Fitting a nanobody to a Halobacillus GyrI-like protein

A tryptophan sits in a loop of this target, a GyrI-like domain-containing protein from Halobacillus, offering a broad aromatic face to a binder. The site also takes in a helix bearing leucine and phenylalanines, and strands with a few charged side chains. Our binder is a 117-residue nanobody. All structures and outcomes here are model predictions, and experiments might show something different.

The target sequence is: MEPQIVQLENVYVIGESRSMTLTKDKTIELWKSFKPKVKMIPERKDEYFYNLSIYPEGFEWNTFACDTCFTRWAAVHVPSNDEPPESMESFTLNGGLFAVFIHKGPARTFVRTLDTIFNEWLPNSLYDLDERPHFERMGPEYRMDDLNAEEEVWIPIK

The starting nanobody is: QVQLQESGGGLVQAGGSLRLSCAASGSPVRLMIFGWYRQAPGKQRELVAVINDDGTKYADSVKGRFTISRDNAKNTVYLQMDSLRPEDTAVYYCNAVLKYFPRLAYWGQGTQVTVSS

Folding the sequences together gives this model.
Amino acid sequence: MEPQIVQLENVYVIGESRSMTLTKDKTIELWKSFKPKVKMIPERKDEYFYNLSIYPEGFEWNTFACDTCFTRWAAVHVPSNDEPPESMESFTLNGGLFAVFIHKGPARTFVRTLDTIFNEWLPNSLYDLDERPHFERMGPEYRMDDLNAEEEVWIPIK
Amino acid sequence: QVQLQESGGGLVQAGGSLRLSCAASGSPVRLMIFGWYRQAPGKQRELVAVINDDGTKYADSVKGRFTISRDNAKNTVYLQMDSLRPEDTAVYYCNAVLKYFPRLAYWGQGTQVTVSS
């Protein structure tokens, strides 16, 4: 599995967010709330949907558990996020170098995709993992319940 | 897909010990954060302990009495429970989540631990 290596500029997003845990996952609720509102956003820079997972400052993976709170974003890319619609929020993804992988298929195979990235590709690459947020990017036809769905997995590298 | 199978539950007198086992199968488990959770009747499921390749963490109520450990050769996670109290009575669940992309949680079926006074 070989990624595309991408130098990304800062990505300004407008969207909605939810605090959640893996035991009380609100991702479906979040996307059902956000998707109909995308028309309220005057300009988009691309046609993609962005799924972000933001962890508290100073977060350590050795303490992560199913009841750990994190913030998930449903968002779209815009030229400027200074003035989001009243019901929406702004976030800026810091740019830089990313390795982009395509995940195909159902959620149960996602663990194999990640194992390949972190235990096979990254250790044998010229890169190190960076601490910027990782995220998924989906095309306009993406459906979460589609067994043949594809999504981009964006891994920050340095 | 990841499958988790707990064993080692049962009835024990207060002050006694039990060792729970969680056998993991189905996918490479190196990126998994493993944990033990428990749920007493009428209460919410609560974290007991977690382990990954960076370290361990325990709930305050079990520190010094419970020890989580991992045998990578057997793909098995253990919970050694010493100095058991009646308040430790619960169904104990093994859990795994993916590090970096905690998109899915995997749960075992649970094993009952009952501590008699």
């Amino acid at each position: 599995m070989e990624p595309q290596i991408v130098q990304l500029e800062n990505v300004y997003v407008i969207g909605e967010s939810r605090s959640m845990t893996l035991t009380k996952d609100k991702t479906i609720e979040l996307w059902k709330s956000f998707k109909p509102k995308v028309k309220m956003i005057p300009e988009r820079k691309d046609e993609y949907f962005y799924n972000l997972s933001i962890y508290p400052e100073g977060f350590e993976w050795n303490t992560f558990a199913c009841d750990t709170c994190f913030t998930r974003w449903a968002a779209v890319h815009v030229p400027s996020n200074d003035e989001p619609p009243e019901s929406m929020e702004s976030f800026t993804l810091n740019g830089g170098l990313f390795a982009v992988f395509i995940h195909k298929g159902p959620a149960r195979t996602f663990v194999r995709t990640l194992d390949t990235i972190f235990n096979e590709w990254l250790p044998n690459s010229l890169y190190d993992l960076d601490e910027r947020p990782h995220f998924e990017r989906m095309g306009p036809e993406y459906r979460m319940d589609d067994l043949n769905a594809e999504e981009e997995v964006w891994i920050p590298i340095k | 897909q990841v499958q988790l199978q707990e064993s080692g539950g049962g009835l024990v007198q207060a002050g006694g010990s039990l060792r729970l086992s969680c056998a993991a199968s189905g996918s490479p488990v190196r990126l998994m954060i493993f944990g033990w959770y428990r749920q007493a009747p009428g209460k919410q499921r609560e974290l007991v302990a977690v382990i990954n390749d960076d370290g361990t963490k325990y709930a305050d109520s079990v520190k010094g009495r419970f020890t989580i450990s991992r045998d990578n050769a057997k793909n098995t996670v253990y919970l050694q429970m010493d100095s058991l109290r009646p308040e430790d009575t619960a169904v104990y669940y093994c859990n795994a989540v993916l590090k970096y992309f905690p998109r899915l949680a995997y749960w075992g079926q649970g094993t009952q631990v009952t501590v008699s006074s």

Numbering runs sequentially along each chain, without an antibody scheme. That tryptophan is the target's Trp61, and the nanobody's third binding loop, CDR3, lies against it while reaching across to the helix at Phe110, Leu114 and Phe118. Each round makes one replacement in the working design, the best version so far, and compares the two.

Would you expect R30S to loosen the nanobody's hold? No, it is predicted to tighten it. Arg30, in CDR1, only grazes the target's Asn119, whereas serine hydrogen-bonds to it. The binder's Ser27 and Val29 also reach the target's Arg112 and Val111, though its Tyr100 loses a backbone hydrogen bond. A short polar side chain seems to suit this spot beside the helix, and R30S joins the working design.

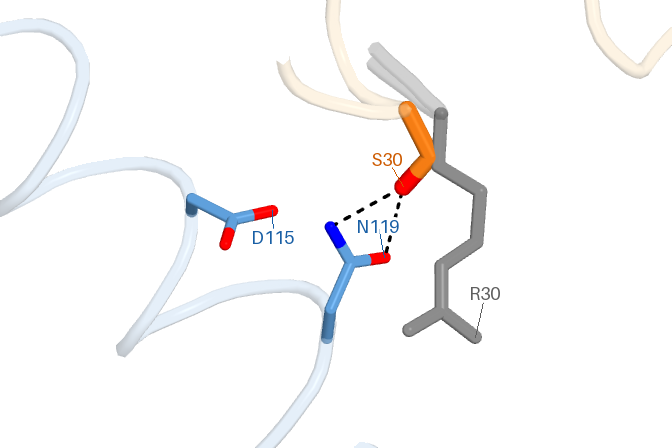
R30S near the target's Asp115 and Asn119, with the old side chain gray, the new one orange and target residues blue. Only one of the repeated predictions is pictured each time, with dashes for its possible hydrogen bonds; the text goes by what most predictions agree on, which may be fewer bonds.

Does the F101W variant retain less affinity than the working design? Yes, by prediction it retains less. Phe101, in CDR3, nestles among the target's Phe110, Leu114, Phe118, His134, Glu136, Val153 and Ile155. Tryptophan adds a hydrogen bond to Glu136 but gives up Phe118, suggesting that the larger ring fits this mostly greasy pocket less well. Phenylalanine stays.

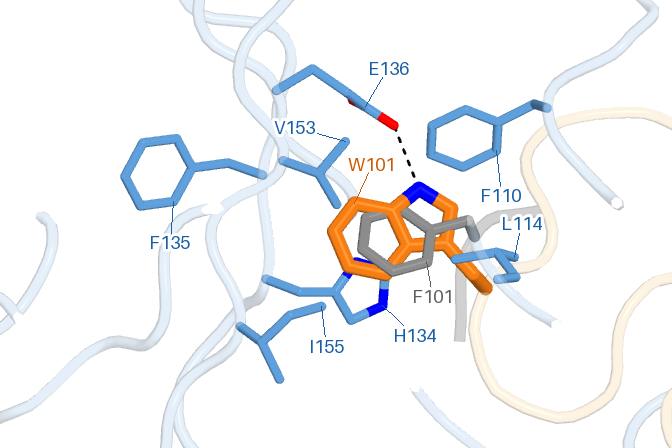
F101W among the target's Phe110, Leu114, His134, Glu136 and Ile155.

Would L31N make the binder better? Probably not; it looks much worse. Leu31, in CDR1, rests on the target's Leu114 and Phe118, and with asparagine the model finds no reliable placement for the nanobody. This particular arrangement may lean on that hydrophobic contact, so the working design keeps leucine.

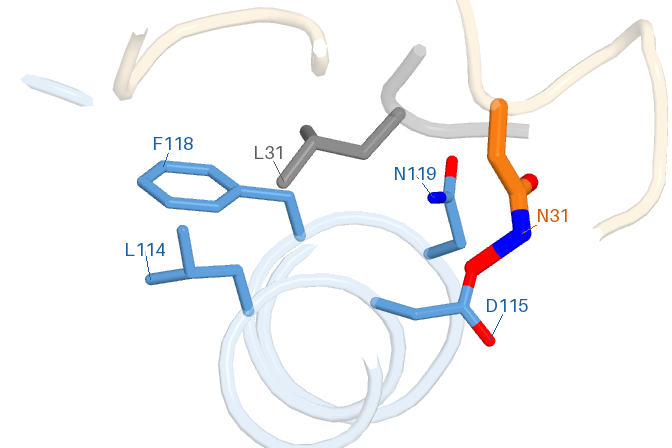
L31N beside the target's Leu114, Asp115, Phe118 and Asn119.

Is L98M likely to strengthen binding? No, it is predicted to be about neutral. At this CDR3 position, leucine and methionine both lie against the target's Val111 and Leu114, as suits two hydrophobic side chains of similar size. Some CDR1 contacts slip away with little apparent cost, and the replacement is not kept.

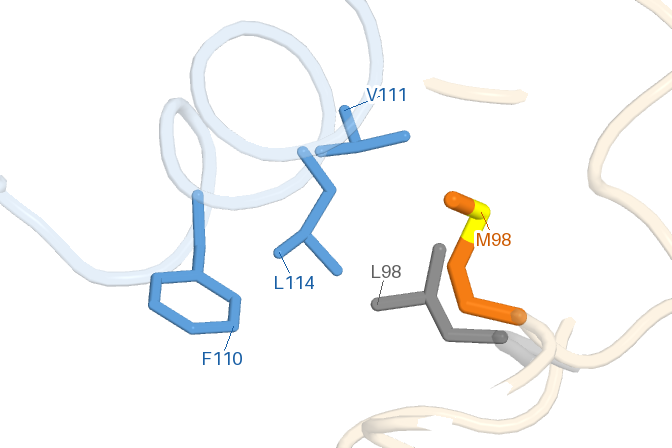
L98M next to the target's Phe110, Val111 and Leu114.

Should R103H weaken the nanobody's grip? Yes, the prediction is a far weaker one. Arg103, in CDR3, lies along the target's Phe110 and forms a salt bridge with its Glu151. Histidine is shorter and mostly uncharged, so it plausibly cannot do both jobs, and the variant has no dependable docking position. Arginine remains.

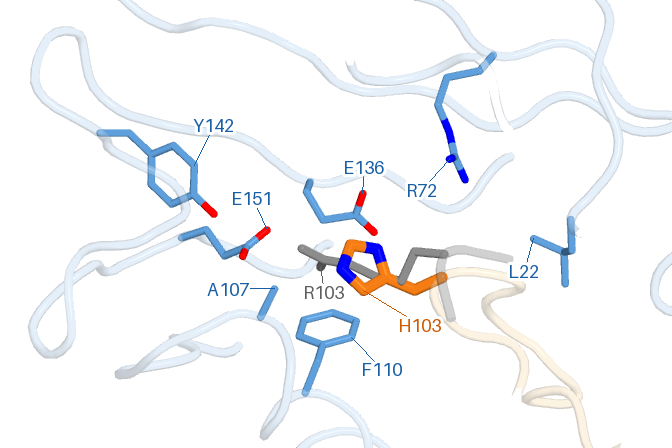
R103H with the target's Arg72, Phe110, Glu136 and Glu151.

Does S30P leave the binder with less affinity? Yes, much less in the model, which cannot settle on a bound structure. Proline lacks the hydroxyl that lets Ser30 bond to the target's Asn119, and its ring restricts the backbone of CDR1. Either could contribute, and serine is retained.

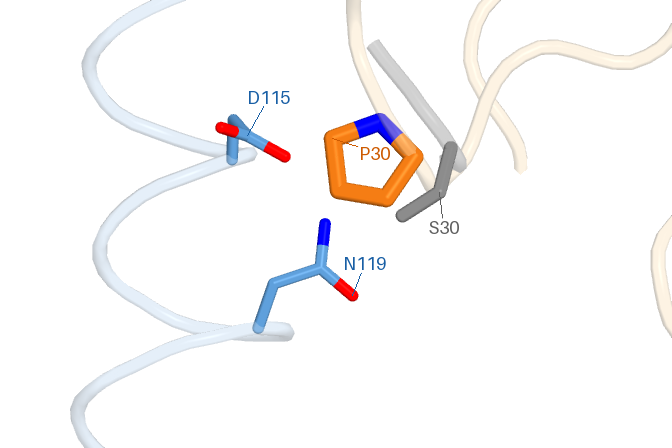
S30P, laid onto the earlier design's pose, near the target's Asp115 and Asn119.

Would Y100L improve the design? Probably not; it looks worse. Tyr100, in CDR3, spans the target's Trp61, Phe118, Leu129 and His134. Leucine keeps its side-chain packing only with Trp61, although its backbone bonds to His134. A broad ring apparently covers this surface better, so tyrosine stays.

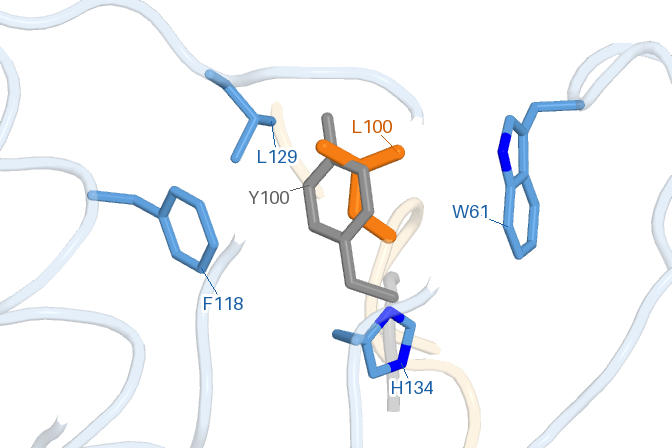
Y100L among the target's Trp61, Phe118, Leu129 and His134.

Is K57D predicted to strengthen binding? No, the model expects it to weaken it. Lys57, in CDR2, leans on Thr63 in the target's tryptophan loop. Aspartate shortens the side chain and reverses its charge, but the resulting pose is too uncertain to show which matters. The replacement is dropped.

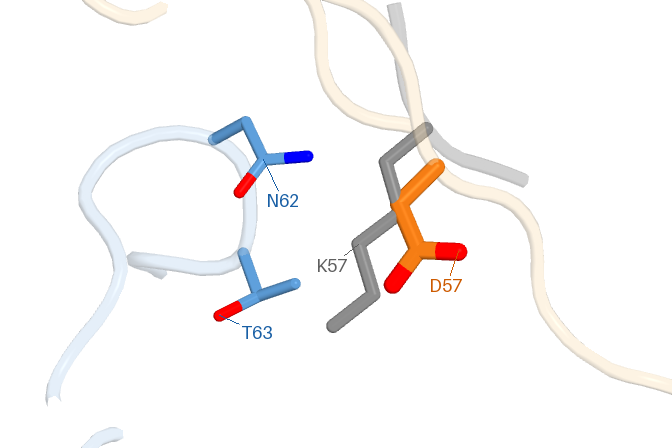
K57D beside the target's Asn62 and Thr63.

Would you expect K57Y, at the same position, to loosen the hold? Yes, it is predicted to loosen sharply, again without a trustworthy pose. A stiff ring may be unable to follow the target's Thr63 as lysine's slender, flexible chain does. Lys57 remains.

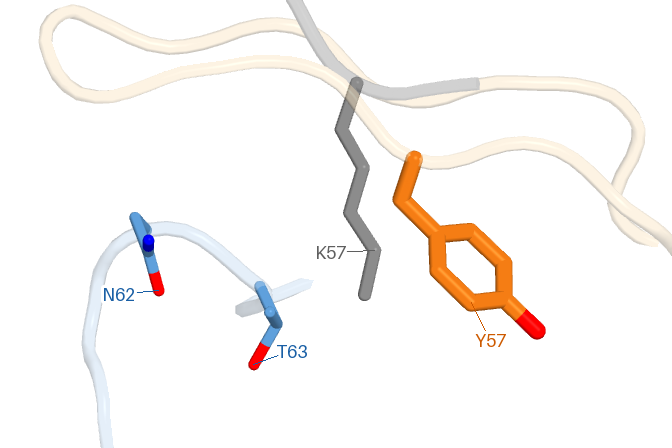
K57Y beside the target's Asn62 and Thr63.

Does the A105G variant have less affinity than the working design? Yes, its computed affinity is lower. Ala105, late in CDR3, touches the target's Leu22, while glycine makes no lasting contact and several CDR1 contacts disappear too. Removing the side chain probably costs packing and leaves the loop floppier, so glycine is passed over.

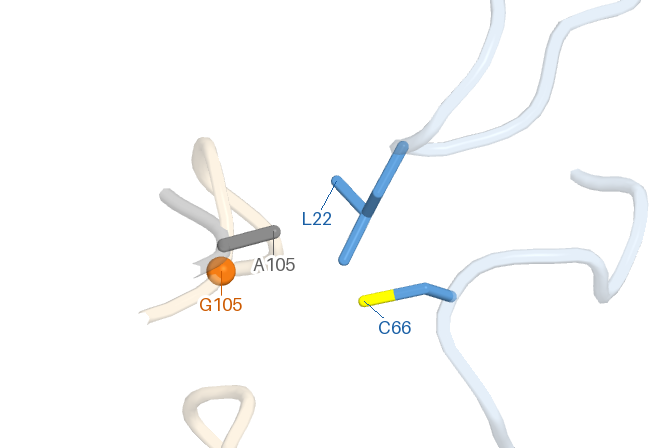
A105G near the target's Leu22 and Cys66.

Would A105N make for a better binder? Probably, yes, and by a wide margin. Asparagine sits against the target's Leu22 just as alanine does, and elsewhere contacts are only lost, including the binder's Pro102 with the target's Phe64. The contacts therefore do not explain the gain. A105N is carried forward alongside R30S.

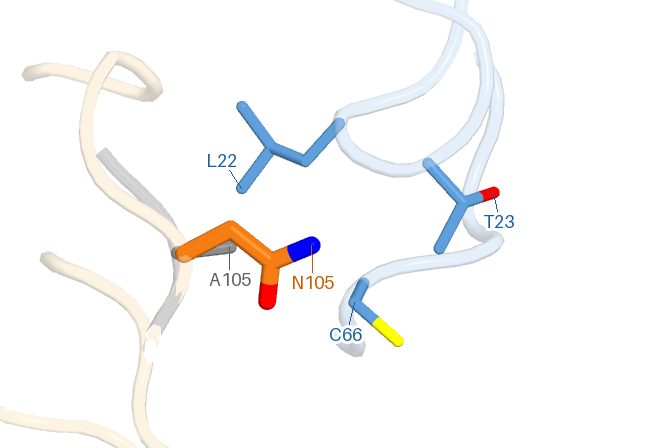
A105N near the target's Leu22, Thr23 and Cys66.

Is F101W likely to strengthen binding now that Asn105 is in place? No, it is predicted to weaken it greatly. Tryptophan again bonds to the target's Glu136 and loses Phe118, while the binder's Ile33 parts from the target's Trp61. The repeat supports the idea that this pocket prefers the smaller ring, and Phe101 stays.

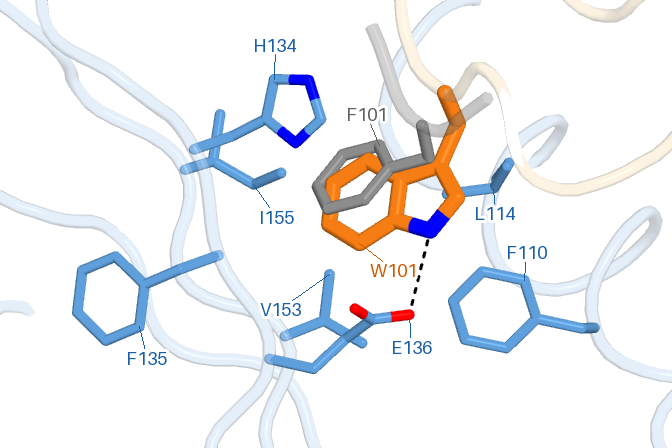
F101W in the Asn105 design, among the target's Phe110, Leu114, His134, Glu136 and Ile155.

Should G55S loosen the nanobody's hold? Yes, the modelled hold is looser. Gly55, in CDR2, hardly reaches the target's Asn62. Serine does settle against it, but the binder's Asp54 loses that same partner and its Lys57 leaves the target's Thr63. The loop may need glycine's backbone freedom more than an added contact, so glycine is kept.

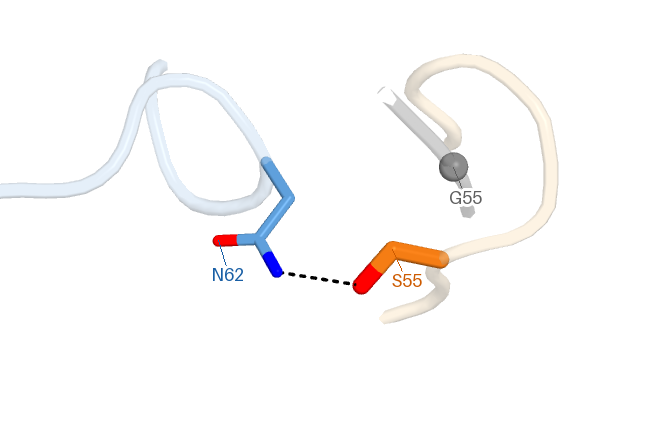
G55S next to the target's Asn62.

Does K57R retain less affinity than the working design? Yes, it is expected to retain less. Arginine trades lysine's contact with the target's Thr63 for a salt bridge to its Asp67. CDR2 rearranges its hydrogen bonds, and the binder's Ile33 and Asn52 lose the target's Trp61. Positive charge alone seems insufficient here, and lysine stays, having outdone aspartate, tyrosine and arginine.

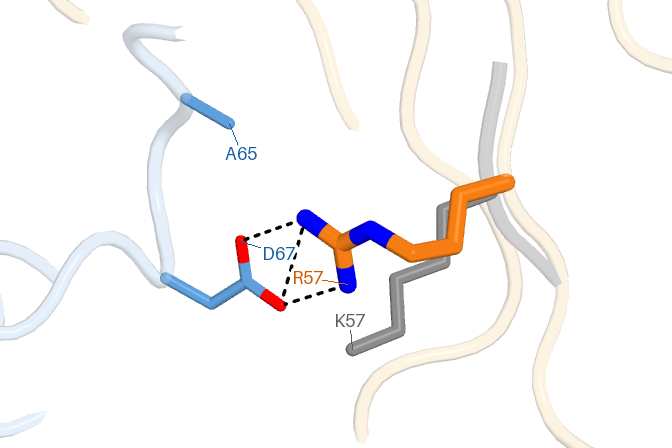
K57R, with the old binder laid onto the new pose, near the target's Ala65 and Asp67.

Would F101Y make the binder better? Probably not; it looks far worse. Tyrosine hydrogen-bonds to the target's Glu151 but loses much of phenylalanine's pocket, including Phe118, His134, Val153 and Ile155. Its hydroxyl may draw the ring toward a polar partner at the expense of packing. As with tryptophan, the new bond does not appear to compensate, and Phe101 is retained.

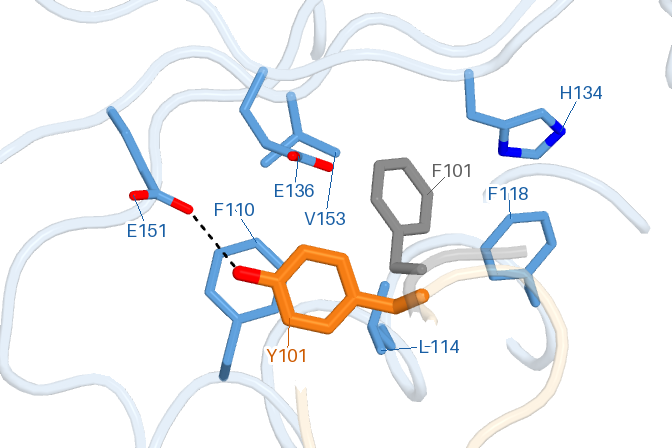
F101Y with the target's Phe110, Leu114, Phe118, His134, Glu136 and Glu151.

Is Y106F likely to strengthen binding? No, by prediction it weakens it. Tyr106, at the end of CDR3, just brushes the target's Val111, and phenylalanine rests on it more fully. No other contact changes, so the reason for the decline is unclear. Tyrosine stays.

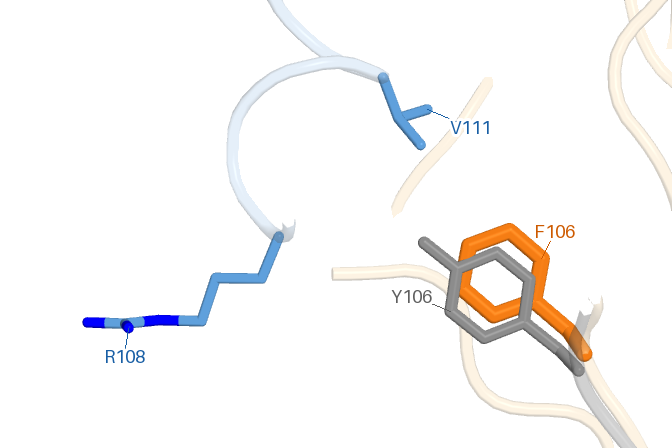
Y106F near the target's Arg108 and Val111.

Would you expect L98S to slacken the grip? Yes, considerably, according to the prediction. Leu98 lies against the target's Leu114, whereas serine finds no stable partner. The nanobody shifts, and its Leu31 and Ile33 leave the target's Phe118 and Trp61. Since methionine was tolerated, this position seems to need hydrophobic bulk, and leucine is kept.

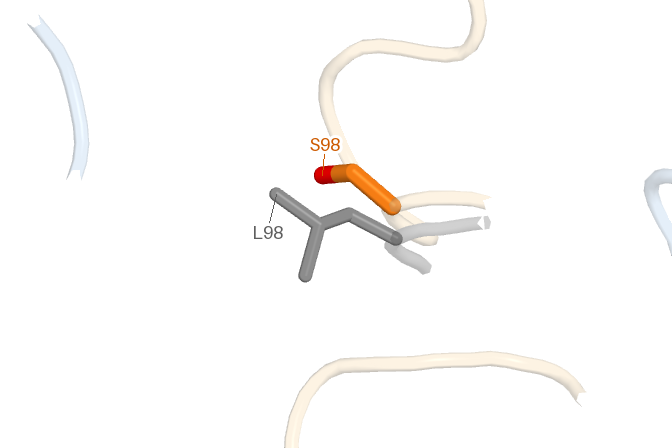
L98S, with the old binder laid onto the new pose and no target residue close enough to draw.

Does L31N, tried again with Asn105 present, retain less affinity? No, this time it is predicted to hold more. Leu31 touches the target's Phe118, while asparagine has no consistent contact. The nanobody shifts: its Ser30 loses the bond to the target's Asn119, but its framework residues Gln1 and Leu47 meet the target's Asp115 and Ala65, and its Val50 reaches the target's Thr63. The benefit may come from this new seating, perhaps made accessible by A105N, the only difference from the earlier attempt. L31N is kept.

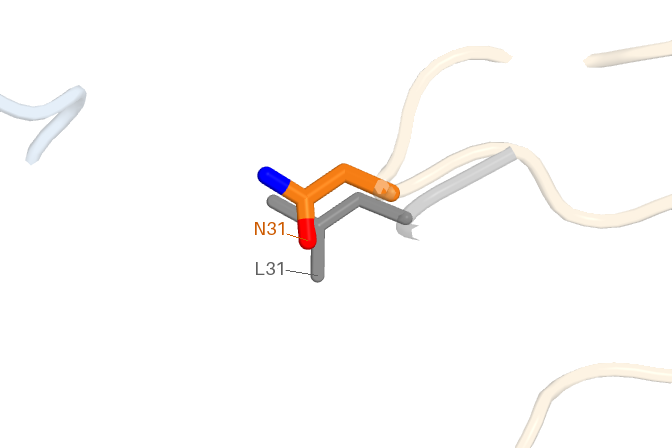
L31N in the Asn105 design, with the old binder laid onto the new pose and no target residue close enough to draw.

The best design overall is R30S+L31N+A105N, predicted to bind far better than the start and with a confidently modelled interface. Its sequence is: QVQLQESGGGLVQAGGSLRLSCAASGSPVSNMIFGWYRQAPGKQRELVAVINDDGTKYADSVKGRFTISRDNAKNTVYLQMDSLRPEDTAVYYCNAVLKYFPRLNYWGQGTQVTVSS

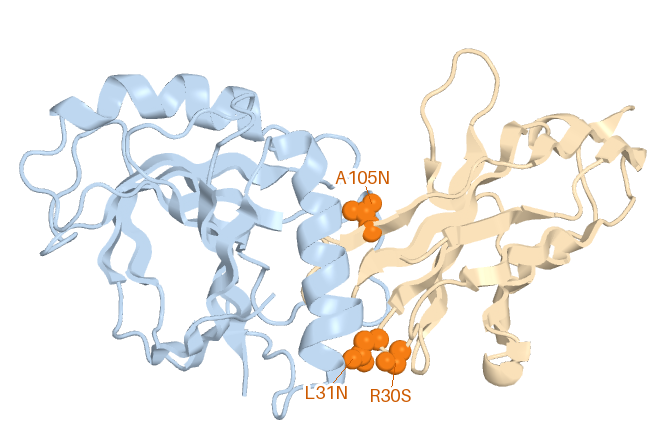
The whole final complex, with the target pale blue, the binder pale orange and the side chains that differ from the start as orange spheres.

What does this target want? The predictions favor a largely hydrophobic CDR3 stretched between the target's tryptophan loop and its helix. In the final model, the binder's Phe101 sits among the target's Leu114, Phe118, Leu129, His134 and Ile155, and a plain phenyl ring does best there. The binder's position 100 prefers an aromatic ring against the target's Trp61, which the binder's Lys99 and Pro102 also touch. Positions 98 and 104 supply greasy side chains for the helix, though only 98 was varied. Position 103 suits a long, positive arginine, now paired with the target's Glu136, although near the like charge of its Arg72.

Around that core, the models favor the binder's Lys57 against the target's Thr63, glycine at 55, and Tyr106, whose ring hydroxyl can serve the hydrogen bonds it ends up making with the target's Asp115 and Asn119. They also favor serine at 30, asparagine at 105 and, only in its company, asparagine at 31, although none of these is a direct contact in the final pose. The predictions argue against proline at 30, a small polar residue at 98, histidine at 103, glycine at 105, and giving up snug packing at 101 or 57 for a new hydrogen bond or salt bridge.